An arginine on one strand of the target offers a binder a positive charge to pair with, and a tyrosine on a nearby helix offers an aromatic ring. The target is a bacterial DUF4160 domain-containing protein; the binder is a 94-residue minibinder. Every structure and every effect on binding described here comes from a prediction model scoring the interface, not from an experiment.

Target: MPTILRIGRYQFKFFSNERGEPPHIHVKAGDQEAKFWLSPPGVASNYGFKSHELKEIRQIIQAYQADFLEAWDEYFG

Starting design: DELEKEIMKFYRIFRAALNGEGEPDLSPEFVKEAYELVRKSKNDEIIEKHIAVFHNLRIKLENDKKYRKLVKALNLYARILVRLVIRRKLRRAR

Here is the predicted structure of the unmutated complex.
């Protein structure tokens, strides 16, 4: 499953989407992992990220939301 | 390498603007030069490093009215790099 972007320590990845969930993206950094909805941006699940890290990730997703959504449509569409 | 030197040229322009040495050029020519440089690059890690730098600068300055034009330029340039890297990584994943 591809890493589509890295910003600092955060790796943004698409995983399998067999059941057509709303657009989302996985974020990994070391042992930490989270799932974020893309539209609107928001945490779906979190394993190990602290609150300030989740805010940073949300800000990144907000800044590049259109690009992540376009990538989602290209990869799963 | 030579590509890294060219990317650092654009980075220095934005850093100079932060130090009060003028504002970055927002012209279509500047954007076109940035796009062509990234389009020719084979090293996504170098480009992603610069995305991180520009993103962090934008976040630091985004609420400061003194730097509104600089933040706009940083956002534009960062988005060009982000779009290109994402599309290239998706192409490789297929």
């Amino acid at each position: 499953m591809p890493t589509i972007l890295r910003i600092g320590r955060y790796q943004f990845k698409f995983f399998s989407n067999e059941r057509g969930e709303p657009p989302h993206i996985h974020v990994k950094a070391g042992d930490q992992e989270a799932k974020f909805w893309l539209s609107p941006p928001g945490v779906a699940s979190n394993y190990g990220f602290k609150s300030h890290e989740l805010k940073e990730i949300r800000q990144i997703i907000q800044a590049y939301q259109a690009d992540f959504l376009e990538a989602w449509d290209e990869y799963f569409g | 390498d030579e590509l890294e030197k060219e990317i650092m040229k654009f980075y220095r322009i934005f850093r100079a603007a932060l130090n009060g040495e003028g504002e970055p050029d927002l012209s279509p020519e500047f954007v076109k030069e940035a796009y062509e440089l990234v389009r020719k690059s084979k090293n996504d890690e170098i480009i992603e490093k610069h995305i991180a730098v520009f993103h962090n600068l934008r976040i630091k300055l985004e609420n400061d009215k003194k730097y509104r034009k600089l933040v706009k330029a940083l956002n534009l340039y960062a988005r060009i790099l982000v779009r290109l890297v994402i599309r290239r990584k998706l192409r490789r994943a297929r």

The arginine is target Arg6 and the tyrosine is target Tyr64. Binder helix 3 brings Glu48 to Arg6 and His55 to Tyr64. Helix 4 lays Val82, Val85, Ile86 and Leu90 along a largely hydrophobic strip that includes Ile4, Leu5 and Tyr75, while Arg79 and Arg87 pair with Asp67 and Glu70. Each variant below is built on the template, the best design so far, and replaces it only if predicted to bind better.

### E48D, A78L and V82L

What happens when Glu48 on helix 3 is shortened, and Ala78 and Val82 on helix 4 are enlarged?

Prediction: computed binding goes down sharply, so the template stays. Glu48 had a salt bridge to target Arg6 and a side-chain H-bond to its backbone; Asp48 hardly reaches it, probably because it is shorter. Leu78 still packs on Tyr64, but Leu82 loses Asp67. The three effects can't be separated.

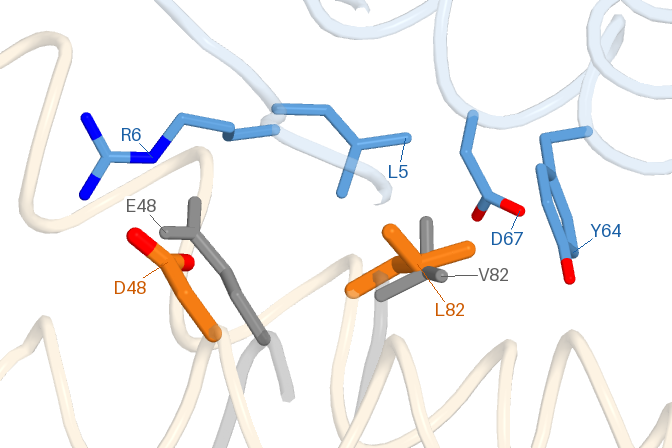
Close-up of E48D and V82L near target Leu5, Arg6, Tyr64 and Asp67, with the old side chains gray, the new ones orange and the target's residues blue. Throughout, dashed lines are the polar contacts of just the one model drawn; a bond that most other predictions lack is treated as absent in the text.

### R79K, V82D and L90V

Can helix 4 take a lysine at 79, an aspartate at 82 and a smaller valine at 90?

Prediction: this variant is expected to reduce affinity greatly, and the template is kept. The model finds no reliable binding pose, so new contacts can't be read. In the template, Val82 packs on Leu5, Tyr64 and Asp67; a likely problem is that Asp82 puts negative charge beside Asp67.

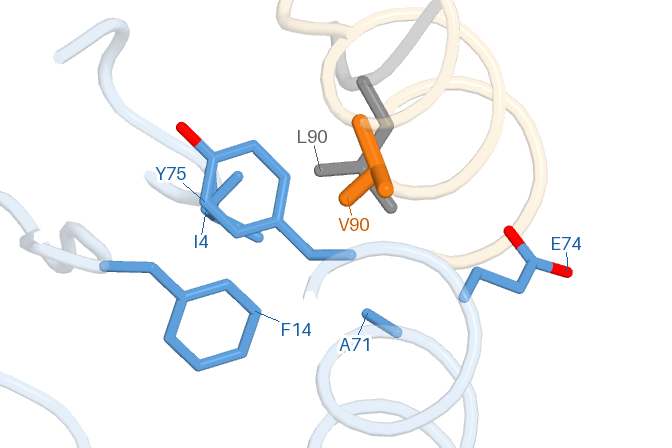
Close-up of L90V with target Ile4, Phe14, Ala71, Glu74 and Tyr75.

### R79K and K89Y

What if Arg79 keeps its charge as lysine, while Lys89, also on helix 4, becomes aromatic?

Prediction: computed binding goes down, though not drastically, and neither edit is carried forward. Tyr89 gains contacts, reaching target Thr3 and Leu5 as well as Ile4. Lys79 still packs on Tyr64 but loses Arg79's salt bridge with Asp67. Glu48 also drops its H-bond to the backbone of Arg6. More contact at one position doesn't guarantee a better computed interface.

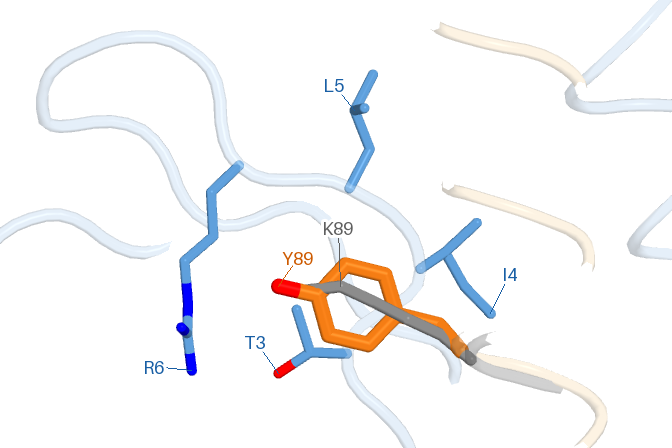
Close-up of K89Y with target Thr3, Ile4, Leu5 and Arg6.

### E48I and V82F

Would hydrophobic Ile48 and a bulky Phe82 suit the two helices?

Prediction: affinity is expected to fall steeply, leaving the template as it was. No trustworthy pose emerges. Isoleucine has no charge to offer target Arg6, which may account for part of the loss; the share due to Phe82 is unknown.

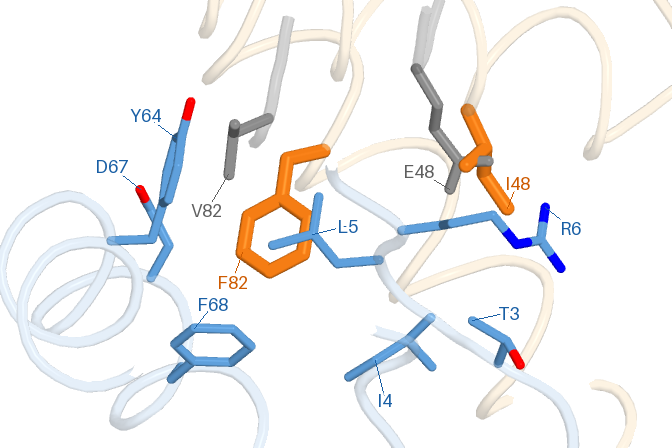
Close-up of E48I and V82F with target residues including Leu5, Arg6, Tyr64 and Asp67.

### I59V and L90F

Can an aromatic ring replace Leu90 on helix 4, alongside a small trim at Ile59 on helix 3?

Prediction: computed binding goes down, by a moderate margin, and the template holds. Residue 59 hardly meets target Gln59 either way, so L90F is the likelier cause. Phe90 keeps Phe14, Ala71, Glu74 and Tyr75 but loses Ile4, and Ala93 comes away from Pro2. Perhaps the larger ring fits this groove less well.

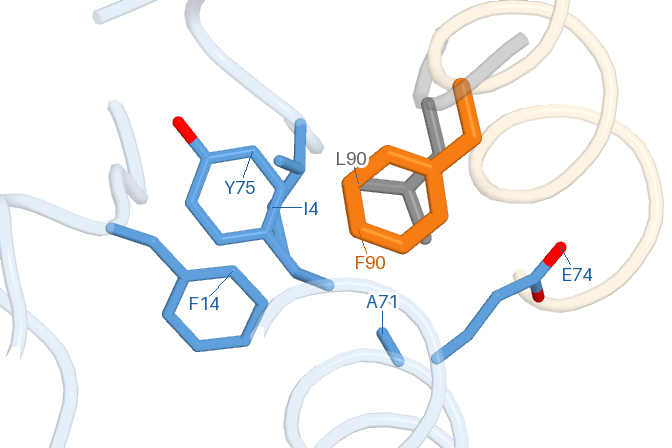
Close-up of L90F with target Ile4, Phe14, Ala71, Glu74 and Tyr75.

### E48K and L90A

What follows from reversing the charge at 48 and cutting Leu90 back to alanine?

Prediction: this pair is expected to reduce affinity by a large amount, so both edits are dropped. The model can't place the variant with confidence. Lys48 would bring positive charge towards target Arg6, and Ala90 has much less surface to cover Ile4 and Tyr75. Either could contribute.

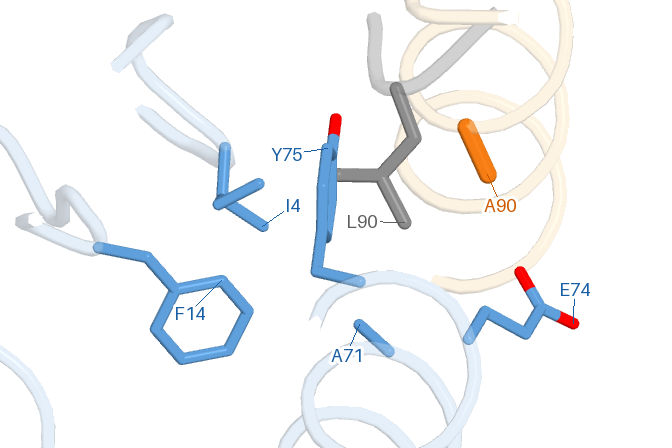
Close-up of L90A with target Ile4, Phe14, Ala71, Glu74 and Tyr75.

### E48P, A52R and I86M

How do a proline at 48, an arginine at 52 and a flexible methionine at 86 fare together?

Prediction: computed binding goes down heavily; the template is unchanged. Arg52 now packs on target Ile7, and Met86 adds Leu5 and Ala71 to Ile86's contacts with Ile4, Asp67 and Phe68. Pro48, however, makes almost no contact with Arg6. The uncharged proline can't replace glutamate's salt bridge, a plausible reason that the gains elsewhere don't pay.

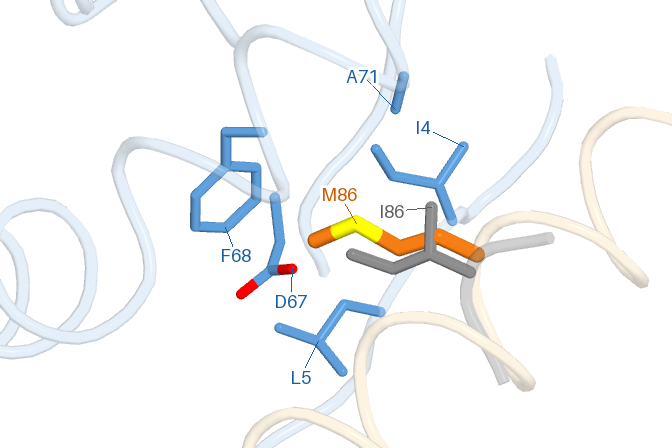
Close-up of I86M with target Ile4, Leu5, Asp67, Phe68 and Ala71.

### V82D and R87M

Does helix 4 tolerate a charge at 82 and the loss of one at 87?

Prediction: a large drop in affinity is expected, and the template remains. Again there is no dependable pose. Arg87 had a salt bridge with target Glu70, which methionine can't form, while Asp82 swaps a hydrophobic side chain for a negative one near Asp67. Both changes look unfavorable on charge.

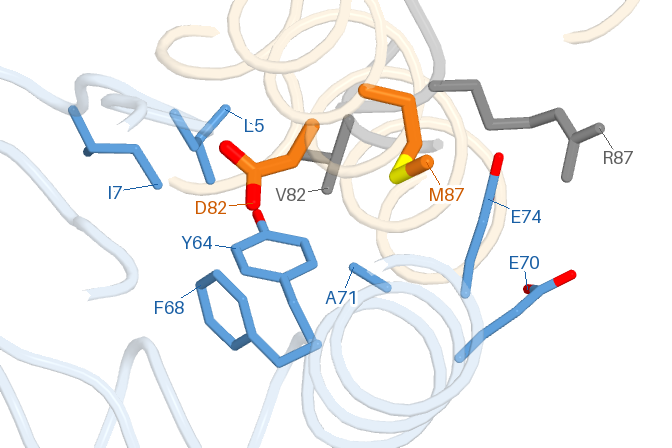
Close-up of V82D and R87M, laid onto the template's pose, with target residues including Leu5, Tyr64, Phe68 and Glu70.

### H55F, E62R and A78S

What if His55 becomes phenylalanine, Glu62 on the same helix becomes arginine, and Ala78 becomes serine?

Prediction: computed binding goes up by a large margin, and this variant becomes the new template, carrying all three edits. His55 packed on target Ile60 and Tyr64 and H-bonded to Tyr64. Phe55 gives up that H-bond but packs on Gln59 and Ala63 too. Ser78 keeps its packing on Tyr64 and adds an H-bond to it, while Arg62 only grazes Gln59. The gain belongs to the trio until something separates them.

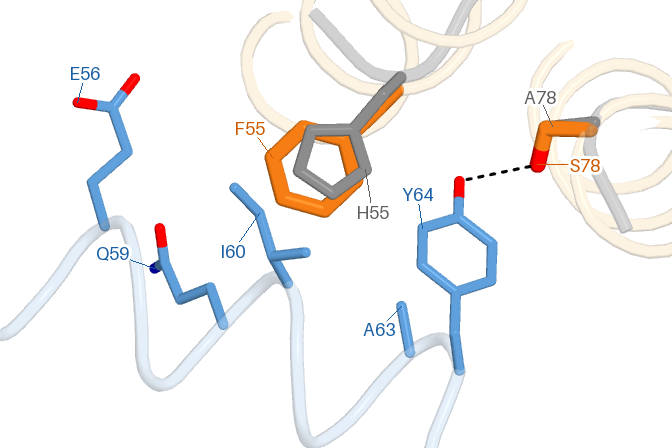
Close-up of H55F and A78S with target Glu56, Gln59, Ile60, Ala63 and Tyr64.

### R79N, L90R and R94H

Can helix 4 and the tail beyond it trade charges around: Asn79, Arg90, His94?

Prediction: this variant is expected to reduce affinity greatly, so the new template stands. Arg90 gains a salt bridge with target Glu74 but gives up Ile4, Ala71 and Tyr75. Asn79 loses the salt bridge with Asp67, and His94 loses Arg94's with Glu74. One new ion pair probably can't repay that much lost contact.

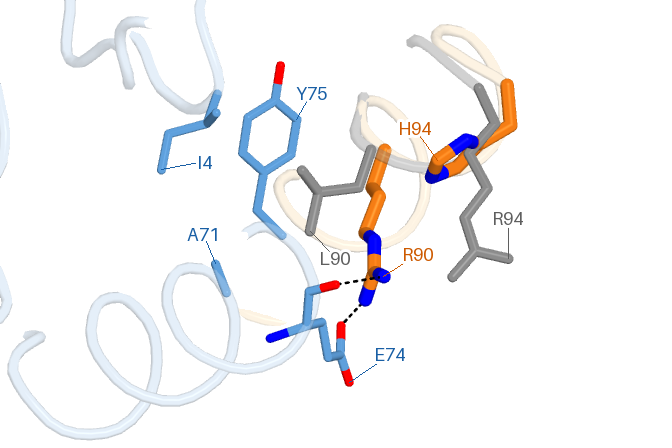
Close-up of L90R and R94H with target Ile4, Ala71, Glu74 and Tyr75.

### E48R and R62Y

What does an arginine do at 48, with a tyrosine at 62?

Prediction: computed binding goes down by a wide margin, and neither edit is kept. Arg48 still packs on target Arg6, but now two positive charges sit close together, which likely repel. Tyr62 touches nothing steadily, and Arg62 did little before it. Val85 also loses Leu5, and Ala93 loses Pro2.

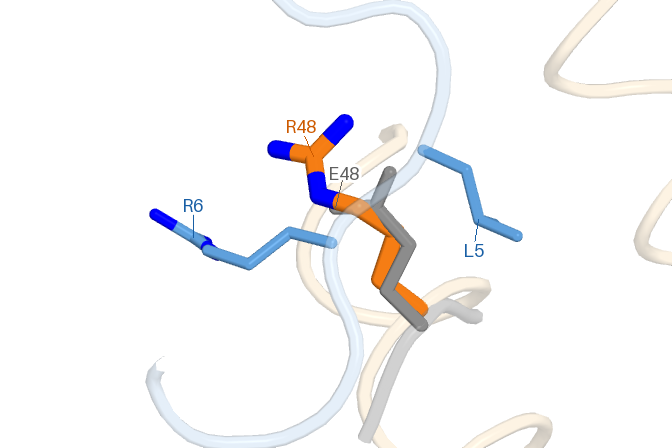
Close-up of E48R with target Leu5 and Arg6.

### E48K, F55M and I86L

Can Lys48 work here alongside two hydrophobic swaps, Met55 and Leu86?

Prediction: affinity is expected to drop severely, and the template carries on. The predicted pose is too uncertain to interpret. Lys48 has the wrong charge for target Arg6, but the contacts can't show how much Met55 or Leu86 adds to the loss.

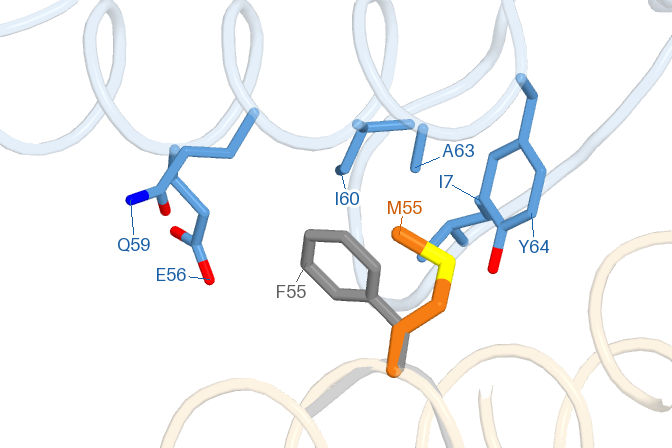
Close-up of F55M, laid onto the template's pose, with target residues including Gln59, Ile60, Ala63 and Tyr64.

### E48A, A52K and V85I

What if Glu48 is cut to alanine, while Lys52 and Ile85 add bulk?

Prediction: computed binding goes down substantially, so the template is retained. Lys52 packs on target Ile7 and Gly8, and Ile85 stays on Leu5. Ala48, by contrast, scarcely meets Arg6. Losing the negative charge there is the most visible cost, though the edits came together.

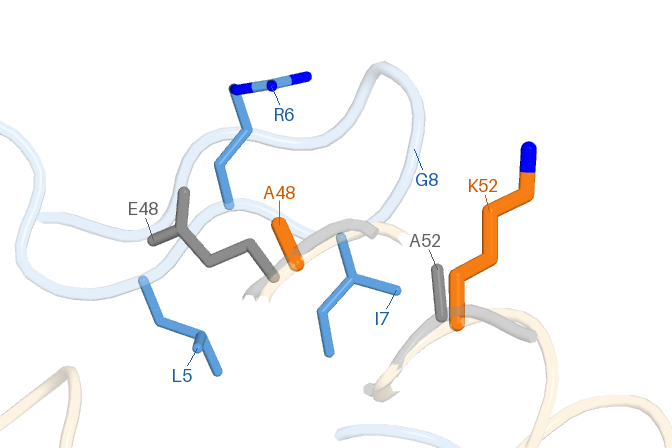
Close-up of E48A and A52K with target Leu5, Arg6, Ile7 and Gly8.

### F55L and I86K

Does Leu55 serve as well as Phe55, with a lysine at 86?

Prediction: this variant is expected to reduce affinity badly, and it is set aside. No clear pose is found. Ile86 packs on target Ile4, Asp67 and Phe68; Lys86 would put a charge against the two hydrophobic ones, which may explain part of the loss. Leu55 isn't tested alone.

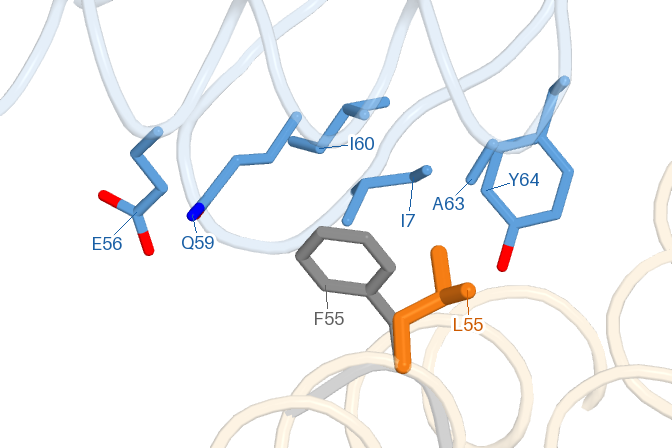
Close-up of F55L, laid onto the template's pose, with target residues including Gln59, Ile60, Ala63 and Tyr64.

### E21R, F55H and I80K

What happens when Phe55 returns to histidine, with E21R and I80K made away from the target?

Prediction: computed binding stays about level, so the template keeps Phe55. His55 recovers its H-bond to target Tyr64 but loses Gln59 and Ala63, which may roughly balance. Neither Arg21 nor Lys80 touches the target. So H55F may not have driven the earlier large gain, though these two distant edits could mask a difference.

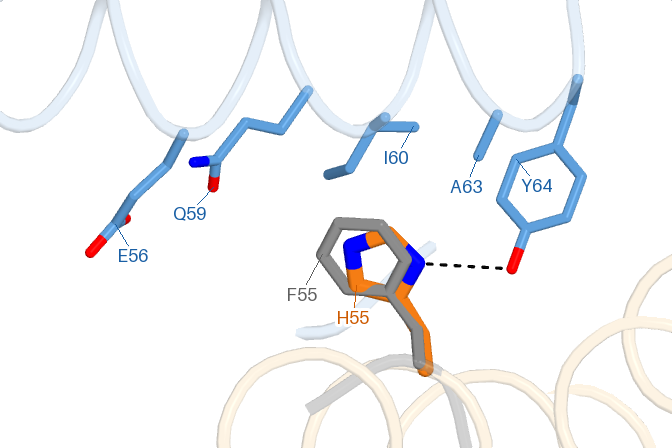
Close-up of F55H with target Glu56, Gln59, Ile60, Ala63 and Tyr64.

### R83L and V85A

Can helix 4 give up the charge of Arg83 and the bulk of Val85?

Prediction: computed binding goes down by a large step, and the template is untouched. Arg83 had a salt bridge with target Asp67; Leu83 packs on Glu70 instead. Ala85 barely meets Leu5, probably because it is too small. Both losses point the same way.

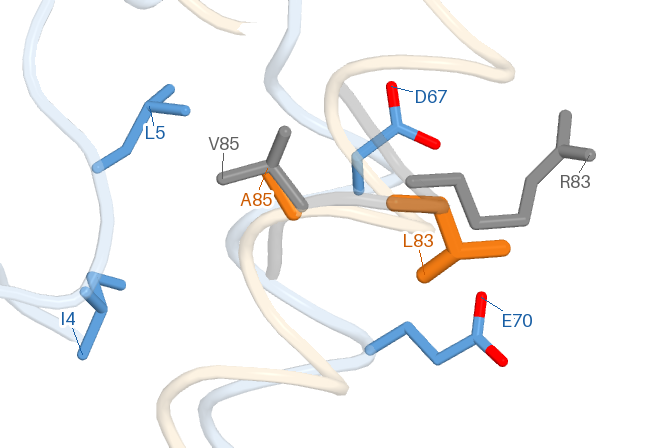
Close-up of R83L and V85A with target Ile4, Leu5, Asp67 and Glu70.

### N75H and L76K

What do a histidine at 75 and a lysine at 76, both on helix 4, change?

Prediction: computed binding goes up, clearly but less than in the earlier gain, and both edits join the template. Asn75 made no steady contact; His75 packs on target Ala63. Lys76 touches nothing on the target, just as Leu76 did. The new packing is a likely contributor, not a proven one.

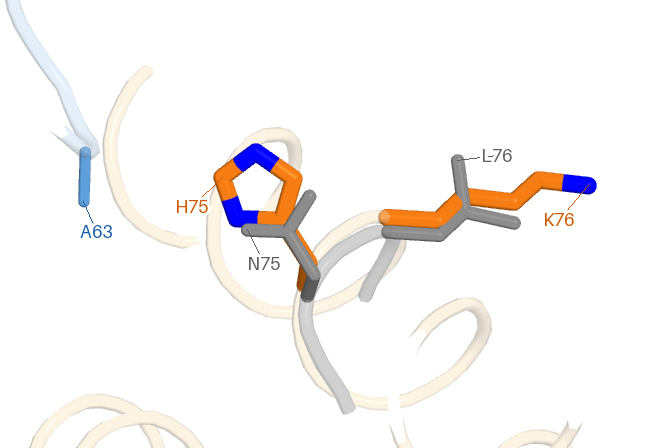
Close-up of N75H and L76K with target Ala63.

### V82M and A93Y

Could longer Met82 and aromatic Tyr93 cover more of the target?

Prediction: this variant is expected to reduce affinity strongly, so the template survives. Met82 keeps target Leu5 and Tyr64 but loses Asp67, and Tyr93 still packs on Pro2. Around them, Arg83 loses Asp67, Val85 loses Leu5 and Ile86 loses Phe68. The added size may disturb the packing nearby.

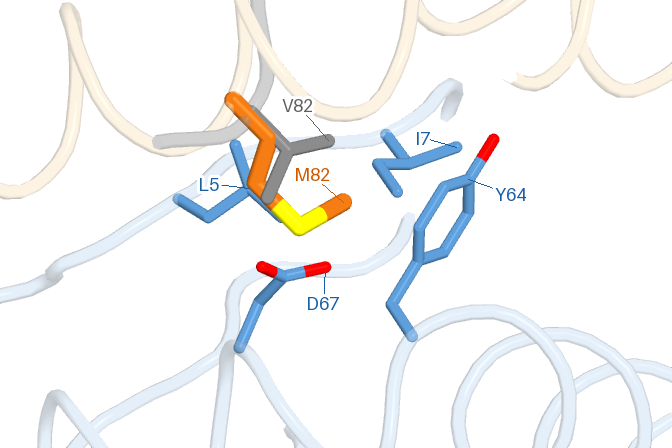
Close-up of V82M with target Leu5, Ile7, Tyr64 and Asp67.

### The best design

The overall best is the template carrying H55F, E62R, A78S, N75H and L76K. Its computed binding is far stronger than the starting design's.

Final design: DELEKEIMKFYRIFRAALNGEGEPDLSPEFVKEAYELVRKSKNDEIIEKHIAVFFNLRIKLRNDKKYRKLVKALHKYSRILVRLVIRRKLRRAR

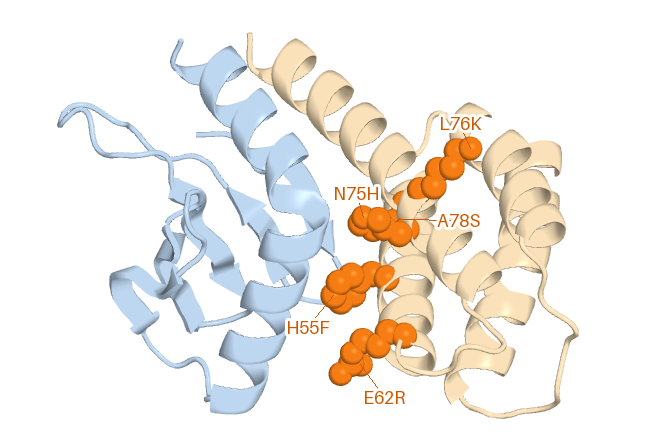
The whole final complex, with the target pale blue, the binder pale orange and the side chains that differ from the start as orange spheres.

### What this target wants from a binder

The predictions favor a glutamate at binder position 48, facing target Arg6. Asp, Ala, Ile, Pro, Lys and Arg all came with large computed losses; other edits were always present, but the pattern is consistent. A negative charge with enough reach seems to matter, and a positive one is best avoided.

On helix 4, the predictions favor compact, hydrophobic Val82: Leu, Met, Phe and Asp all appeared in variants with much weaker computed binding. Leu90 also looks well matched to the strip around Ile4, Ala71 and Tyr75. Phe cost less than the variants with Val, Ala or Arg, but still cost. Val85 and Ile86 are worth keeping hydrophobic, although even hydrophobic swaps there came in losing combinations.

Around this strip, arginines at 79, 83 and 87 suit the target's acidic Asp67 and Glu70. Variants that removed these charges fared worse in the model, as did those with Lys79, always alongside other edits.

Near target Tyr64, position 55 appears to accept Phe or His about equally, while Met and Leu appeared only in poor combinations. Ser78 and His75 add contacts and belong to the improved variants, but neither was tested alone. Broadly, the predictions favor matching charge at the rim and keeping the middle of helix 4 hydrophobic and well fitted, and they give no support to assuming that a bigger side chain will raise computed binding.